# Fitting a minibinder to a bacterial cupin

A surface that mixes oily and charged side chains poses a chemical problem: a binder has to cover the first kind without stripping water from the second and leaving them unpaired. Such a surface, on a cupin from Burkholderiales, was the target for a minibinder of 63 residues.

The target sequence, possibly one domain of the protein: MKGGGPIRHRPRPSLHPTGTDILHDVIDTDRDAFVAALAGEGFDEVVTVAREPDEALDVHAHPFEAKALILEGELTIRTGETEQHYRAGDIFHLRANEAHSERYGPAGVRYLVGRK

The starting binder: PPPPYYRYYYYTEITITKERGLYVVRIRIYRRDRGEERREEELGSITLYLNEAEFRLFLIFLI

Here is the predicted structure of the unmutated complex.
């Protein structure tokens, strides 16, 4: 289920920090630091992208460099004969005009990407 | 250098789902507070319904 309606209201268990809660806090901190680093590296355009579970995107390329932090879920990127698998906290980097395809894990993926 | 002076920053969230042969692209604009509360506020949204060709054109603006 997507996050609630127009106003995001995310219920949280108030009584038990879990490993998931701790990881989520680390990812939030990493996100803010990553956005700052992107700005310092000249990545002026920043977006967050979410894709559905088990979906894919056929091979394509674009004329900009992309650098991204995985926030949730999993992403597999194939470049040529090589596949790279990314999970929350991992960073991927694609060169301008680098042909690639994408596959998303059983929980989908959410990532924050800068491009230049 | 990334400025610590920004108490919050703005970002766009793009959610892409596929329904009945169409790509449903939801674009939401947020303001995120960097403070201890880490609050997020949705400032606006738009939903696009794209066929395959339109979606591939849209991808030029993502990654």
């Amino acid at each position: 289920m997507k996050g609630g309606g127009p106003i995001r209201h995310r219920p949280r268990p108030s009584l038990h920090p879990t490993g998931t809660d701790i990881l989520h806090d680390v990812i939030d901190t990493d996100r803010d630091a990553f956005v700052a680093a992107l700005a310092g590296e000249g990545f002026d355009e920043v977006v967050t992208v979410a894709r559905e579970p088990d979906e894919a995107l056929d091979v394509h390329a674009h004329p900009f460099e992309a650098k991204a932090l995985i926030l949730e879920g999993e992403l597999t990127i194939r470049t040529g004969e090589t596949e790279q698998h990314y999970r929350a906290g991992d960073i991927f980097h694609l060169r301008a005009n680098e042909a690639h395809s994408e596959r998303y894990g059983p929980a989908g993926v959410r990532y924050l990407v800068g491009r230049k | 250098p990334p400025p610590p002076y920004y108490r919050y920053y703005y970002y766009t969230e793009i959610t892409i789902t596929k329904e009945r042969g169409l790509y449903v692209v939801r674009i939401r604009i947020y303001r995120r507070d960097r403070g201890e509360e880490r609050r997020e506020e949705e400032l606006g949204s738009i939903t696009l319904y794209l066929n395959e060709a339109e979606f591939r054109l849209f991808l030029i603006f993502l990654i």

Every structure and verdict here came from computation, and no affinity was measured. Each step made several substitutions in the parent, meaning the best design so far. Residues belong to the binder unless marked as the target's.

## The binder's strands and their surroundings

Step 1 made E13->K, T17->I, E40->L and R56->D, and predicted binding was reduced. Charges were reversed in the first strand and the helix, and two polar strand residues became hydrophobic. Neither this variant nor the starting binder could be placed reliably on the target, so contacts offered no explanation.

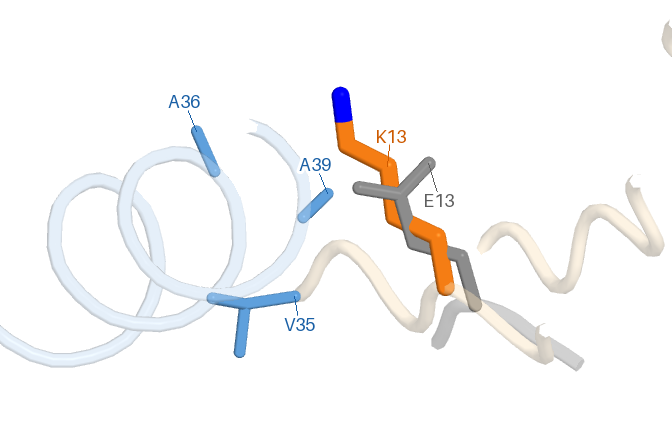
E13->K is shown near target V35, A36 and A39, with the old binder laid onto the new pose, the old side chain gray, the new one orange and target residues blue. The close-ups each come from a single predicted structure, whose polar contacts are dashed; the description keeps to bonds found in a majority of the models.

Step 2 tried I16->K, R38->K and F61->Y, which proved inferior by the score. The first strand traded a hydrophobic side chain for a charge, alongside two milder changes, but again there was no dependable pose to interpret.

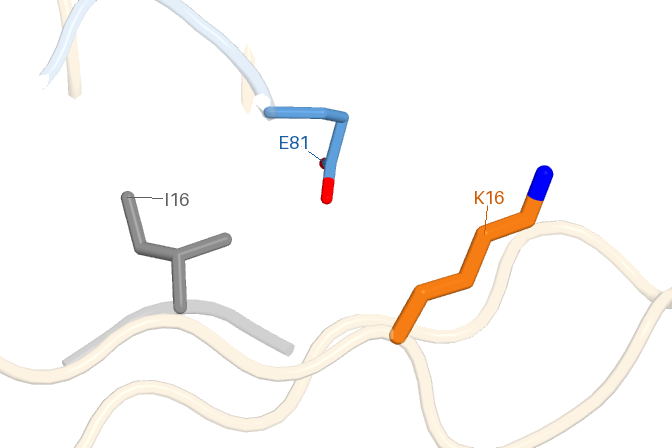
I16->K is shown near target E81, with the old binder overlaid on the new pose.

With I14->T, R28->P, Y30->W and L62->K, step 3 was less likely to bind, by the model. Proline lacks the backbone NH used in strand pairing and may have disturbed the second strand, though the binder's placement remained uncertain.

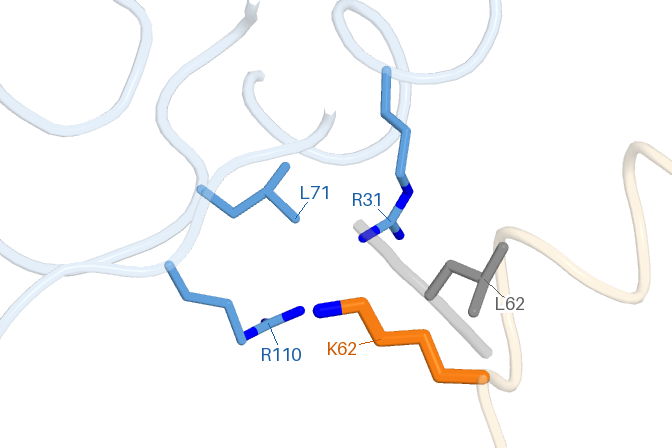
L62->K appears with target R31, L71 and R110, the old binder overlaid on the new pose.

Step 4 introduced P2->L, Y9->W and T15->I, and predicted binding was improved. A credible pose emerged, in which the first strand rested I15 against target A50 and brushed target D32 with W9. L2, in the N-terminal loop, had no lasting partner. Isoleucine plausibly suited the alanine's methyl group better than threonine had, but its share could not be separated. All three substitutions were carried forward.

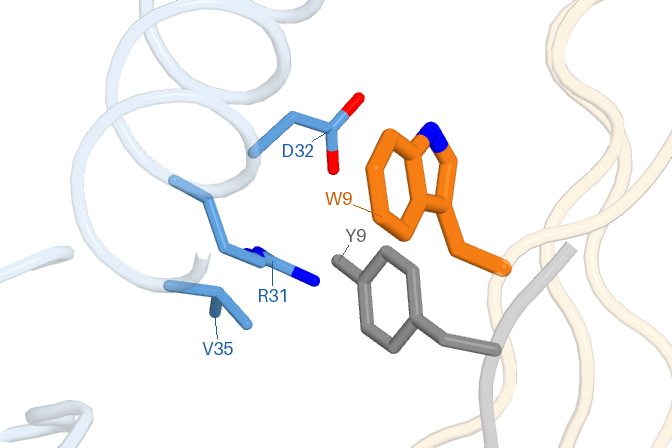
Y9->W is shown beside target R31, D32 and V35.

Step 5 combined W9->Y, K18->R, R34->L and F61->Y, and was predicted to stabilize the complex greatly. The pose shifted. Where tryptophan had only grazed target D32, the restored Y9 hydrogen-bonded to it and lay against target V35. Loop residue L34 also reached target D32, while R18 kept the backbone bond to target E52 and position 61 lost its bond to target R115.

Along the first strand, Y11 left target D32 and L112 for target V46 and T48, and T12 paired its backbone with target V46. A better seated strand may explain the gain. This design became the parent.

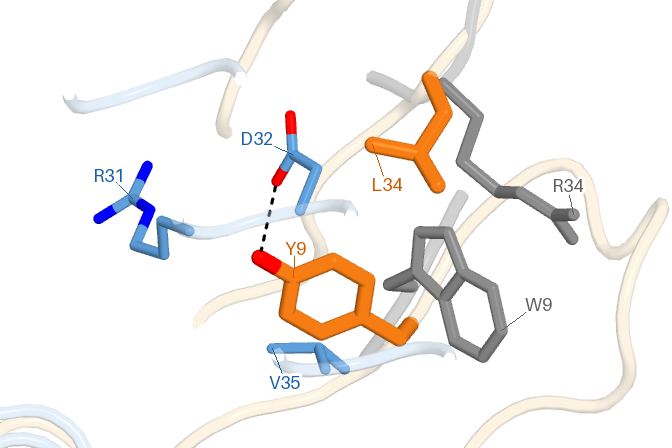
W9->Y and R34->L appear with target R31, D32 and V35, the old binder overlaid on the new pose.

In step 6, I15->V, R18->H and E40->Y sharply reduced predicted binding. V15 still touched target A50, and H18 retained the backbone bond to target E52. In the third strand, however, tyrosine could not replace the salt bridge from E40 to target R31. That loss was a likely contributor, although the smaller valine may also have cost something.

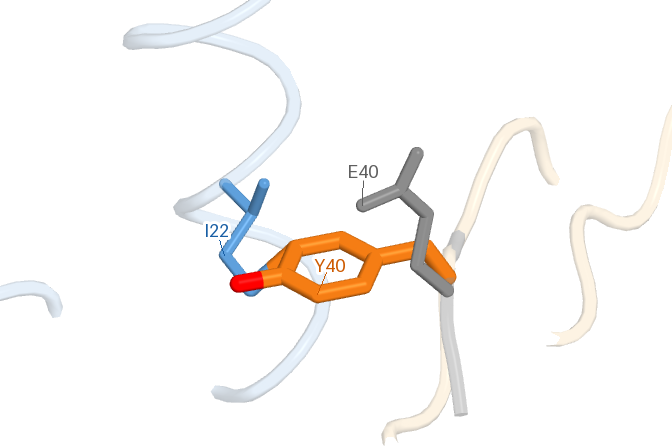
E40->Y is shown with target I22, the old binder overlaid on the new pose.

Predicted binding was essentially unchanged by P1->K, I14->Q and R38->K in step 7, and the parent stayed. Like isoleucine, Q14 lay against target V47 and paired its backbone with target T48 and A50, suggesting that this position did not require a purely hydrophobic side chain. K38 preserved the loop's salt bridge to target D32, and position 1 lost only a faint touch on target A39.

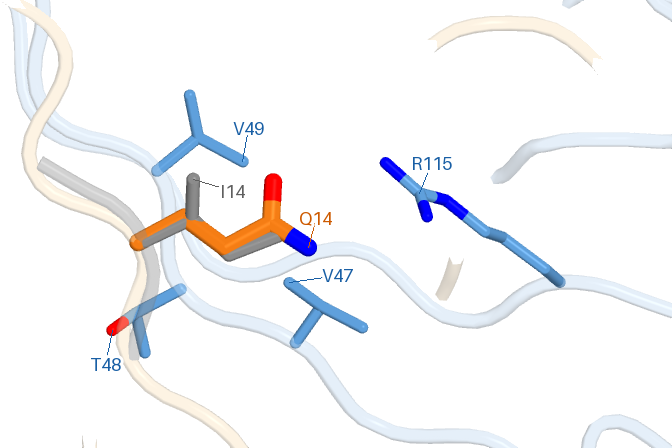
I14->Q is shown among target V47, T48, V49 and R115.

## The helices and loops on either side

Step 8 made Y6->M, Y10->N and I60->P, and the result was superior by the score. M6 settled on target A36, where tyrosine had made no steady contact, while L2 reached target D32 and P3 reached target A36. N10, like its predecessor, only skimmed target V46.

In the binder's helix, P60 sat lightly against the target loop from A61 to F64, and L59 gained contact with target H60. Proline may have reshaped the helix end, but either region could have supplied the benefit. All three substitutions entered the parent.

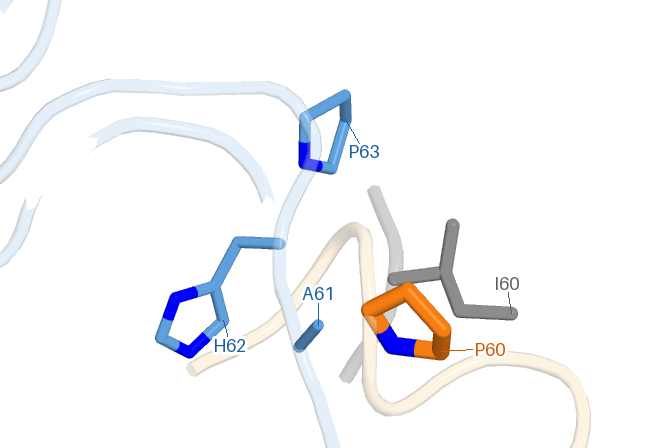
I60->P is shown beside target A61, H62 and P63.

Step 9, with Y9->Q, F55->D, L59->M and P60->E, was predicted to be very harmful. The pose moved, and Q9 lacked tyrosine's hydrogen bond to target D32. Position 55 exchanged packing on target L57 for a salt bridge to target R51, while M59 touched both and E60 met target H60. The new charge pairs, including E13 with target R110, apparently could not compensate for what was lost.

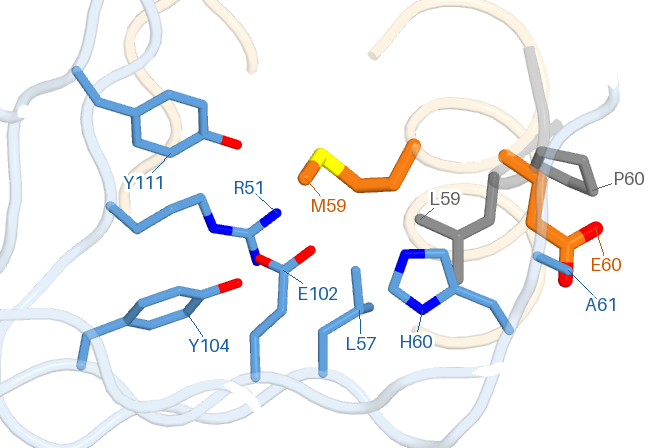
L59->M and P60->E appear with target residues including R51, L57, H60 and A61.

Y9->I, I15->M and R32->A made step 10 much less likely to bind, by the model. Target D32 lost both its hydrogen bond from Y9 and its salt bridge from R32 in the second strand, and M15 scarcely reached target A50. Alanine did remove a positive charge close to target R31, but any relief seemed to be outweighed.

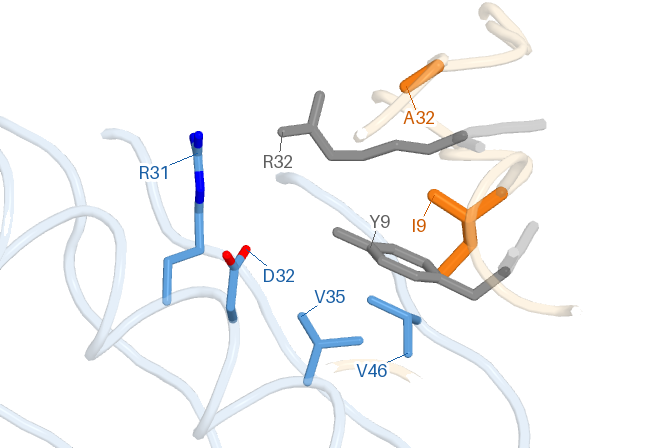
Y9->I and R32->A are shown with target R31, D32, V35 and V46.

## The paired strands and the binder's C-terminus

Step 11 brought I14->G, E40->R and L59->K, which were predicted to destabilize the complex severely. No reliable pose remained. In the parent, I14 had sat in the paired strand, E40 had bridged to target R31, and L59 had covered target L57 and H60. A flexible glycine, a reversed charge or a lysine on that partly oily patch could each have done damage.

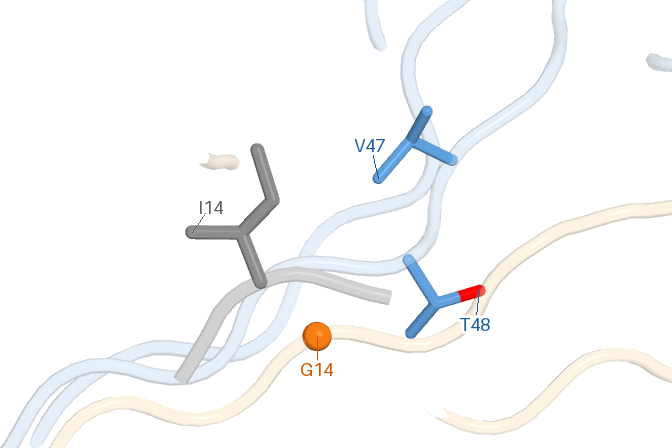
I14->G is shown beside target V47 and T48.

Step 12 tested I15->Y, I16->L and R32->H, and came out far inferior by the score. Y15 still met target A50, but in a shifted pose position 16 lost its backbone pairing with that alanine, and R18 lost its bond to target E52. H32 offered target D32 a hydrogen bond in place of a salt bridge. Both a frayed strand pairing and weaker charge attraction were plausible causes.

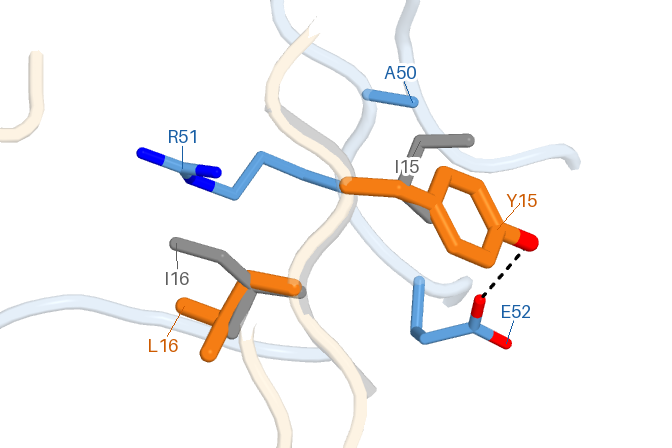
I15->Y and I16->L appear alongside target A50, R51 and E52.

After T12->D, Y61->V and I63->Y in step 13, predicted binding was greatly reduced. D12 kept the backbone bonds to target V46 and T48, and V61 gained one to target R115. The terminal I63 had nestled against target V49, R51 and L57. Tyrosine kept target V49 but turned toward target F64, Y111 and V113, losing the backbone bond to target H62. The ring may have fitted poorly, or the charge of D12 may have been unwelcome against target V47, which it now touched.

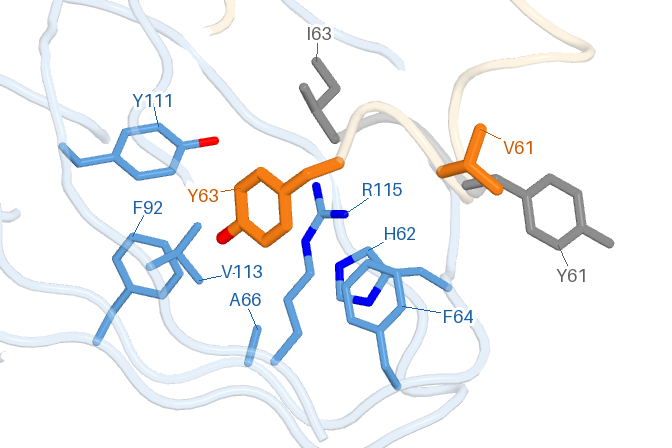
I63->Y and Y61->V appear with target residues including H62, F64, Y111, V113 and R115.

Step 14 joined T12->D with R18->K and P60->W, a set predicted to be harmful. K18 held the backbone bond to target E52, and W60 leaned on target P63, while I63 lost contact with target V49. D12 again lay against the hydrophobic target V47. This second setback added to the suspicion about aspartate there, although it was never tested alone.

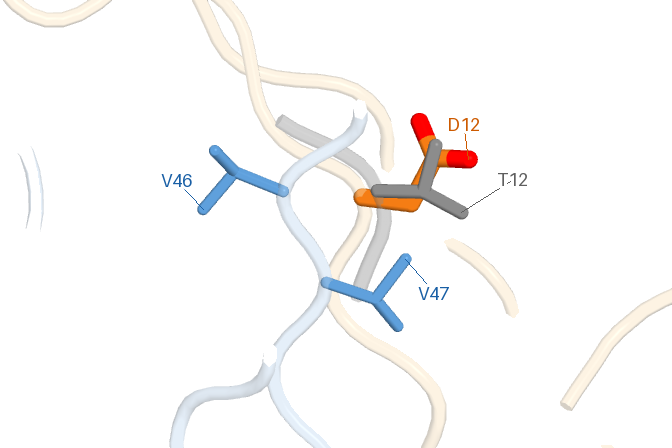
T12->D is shown beside target V46 and V47.

## Around the target's charged side chains

Y9->K, I14->L and L34->H, in step 15, were predicted to destabilize the complex strongly. L14 kept the strand pairing and added target V49, and H34 hydrogen-bonded to target D32. K9, however, lost tyrosine's bond to that aspartate and hardly touched target V35, while Y11 came away from target T48. Lysine formed no salt bridge there, suggesting that position 9 depended on shape as well as polarity.

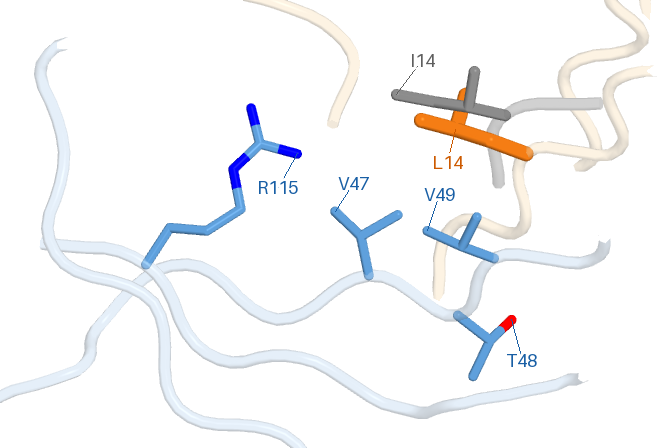
I14->L is shown among target V47, T48, V49 and R115.

Step 16 made Y11->M, T12->V, R32->W and P60->K, leaving the design far less likely to bind, by the model. It could no longer be placed with confidence. The changes removed the ring that had covered target V46 and T48, altered a paired strand residue and took a salt bridge from target D32. Without a pose, the cause could not be narrowed further.

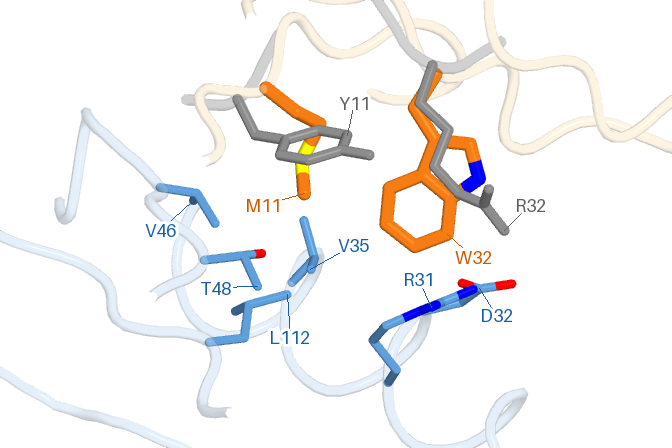
R32->W and Y11->M appear with target residues including R31, D32, V46 and T48.

In step 17, I16->L, R32->Q and I63->M reduced predicted binding by a wide margin. This time L16 retained its pairing with target A50, so leucine did not necessarily break it. Q32 lost the salt bridge to target D32, and the hydrogen bond from Y9 went too. M63 left target V49, R51 and L57 for target H62, F64, F92 and L94. Either the neglected aspartate or the displaced terminus could have been responsible.

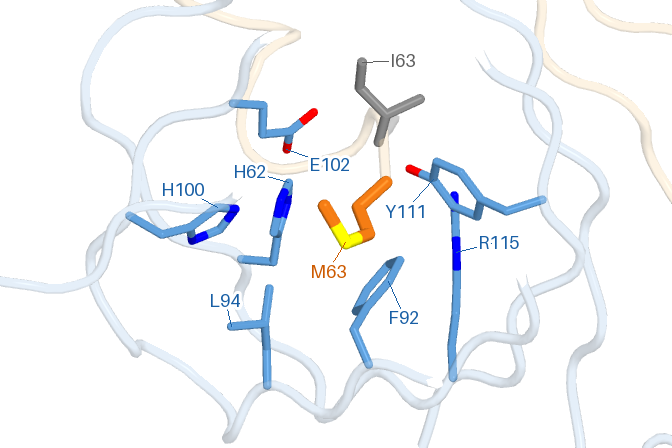
I63->M appears with target residues including H62, F92, L94 and R115.

Step 18 tried M6->K, R38->K and R56->K, which were predicted to be roughly harmless, and the parent was retained. K38 again maintained the salt bridge to target D32. K56 lost the bridge to target D58, and positions 2, 3 and 6 lost their hold on the target helix. Those contacts therefore looked dispensable, a reason for caution in crediting them with the gain at step 8.

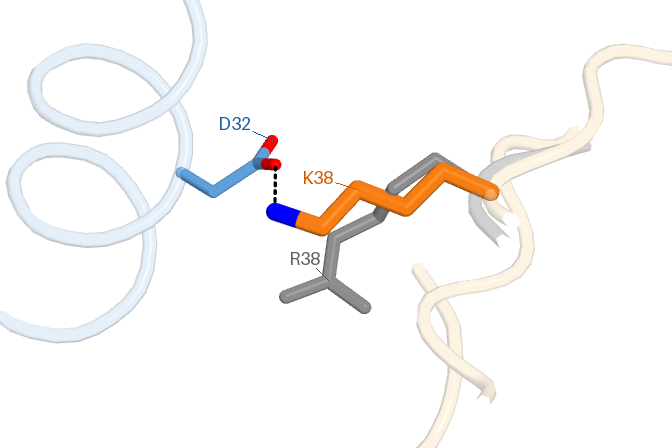
R38->K is shown beside target D32.

## The whole interface

The best design came from step 8 and was far superior to the start by the score, with a confidently predicted interface. It carried P2->L, Y6->M, Y10->N, T15->I, K18->R, R34->L, I60->P and F61->Y.

Its sequence: PLPPYMRYYNYTEIIITRERGLYVVRIRIYRRDLGEERREEELGSITLYLNEAEFRLFLPYLI

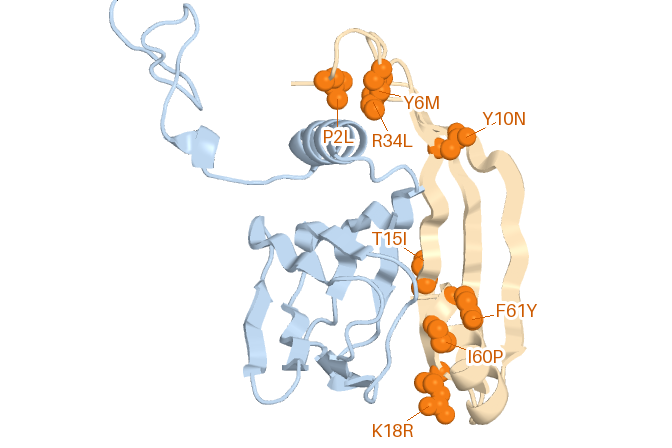
The whole final complex is shown with the target pale blue, the binder pale orange and side chains that differ from the start as orange spheres.

Because substitutions came in groups, the preferences at single positions remained inferences. The predictions favored a binder strand whose positions 12, 14 and 16 paired with the backbone of target V46, T48 and A50. Along it they favored tyrosine at 11, threonine at 12 and isoleucine at 15 and 16, with isoleucine or glutamine at 14.

At the target helix, they favored Y9, whose ring and hydroxyl served target V35 and D32 together, and complementary charges: arginine at 32 and either arginine or lysine at 38 for target D32, and glutamate at 40 for target R31. At the binder's C-terminal end, they favored hydrophobic F55, L59 and I63 gathered around target L57.

The predictions argued against aspartate at 12, glycine at 14, charges at 55 or 59, tyrosine or methionine at 63, and giving up Y9, R32 or E40. Designs that gained new contacts at the expense of these features were repeatedly predicted to bind less well.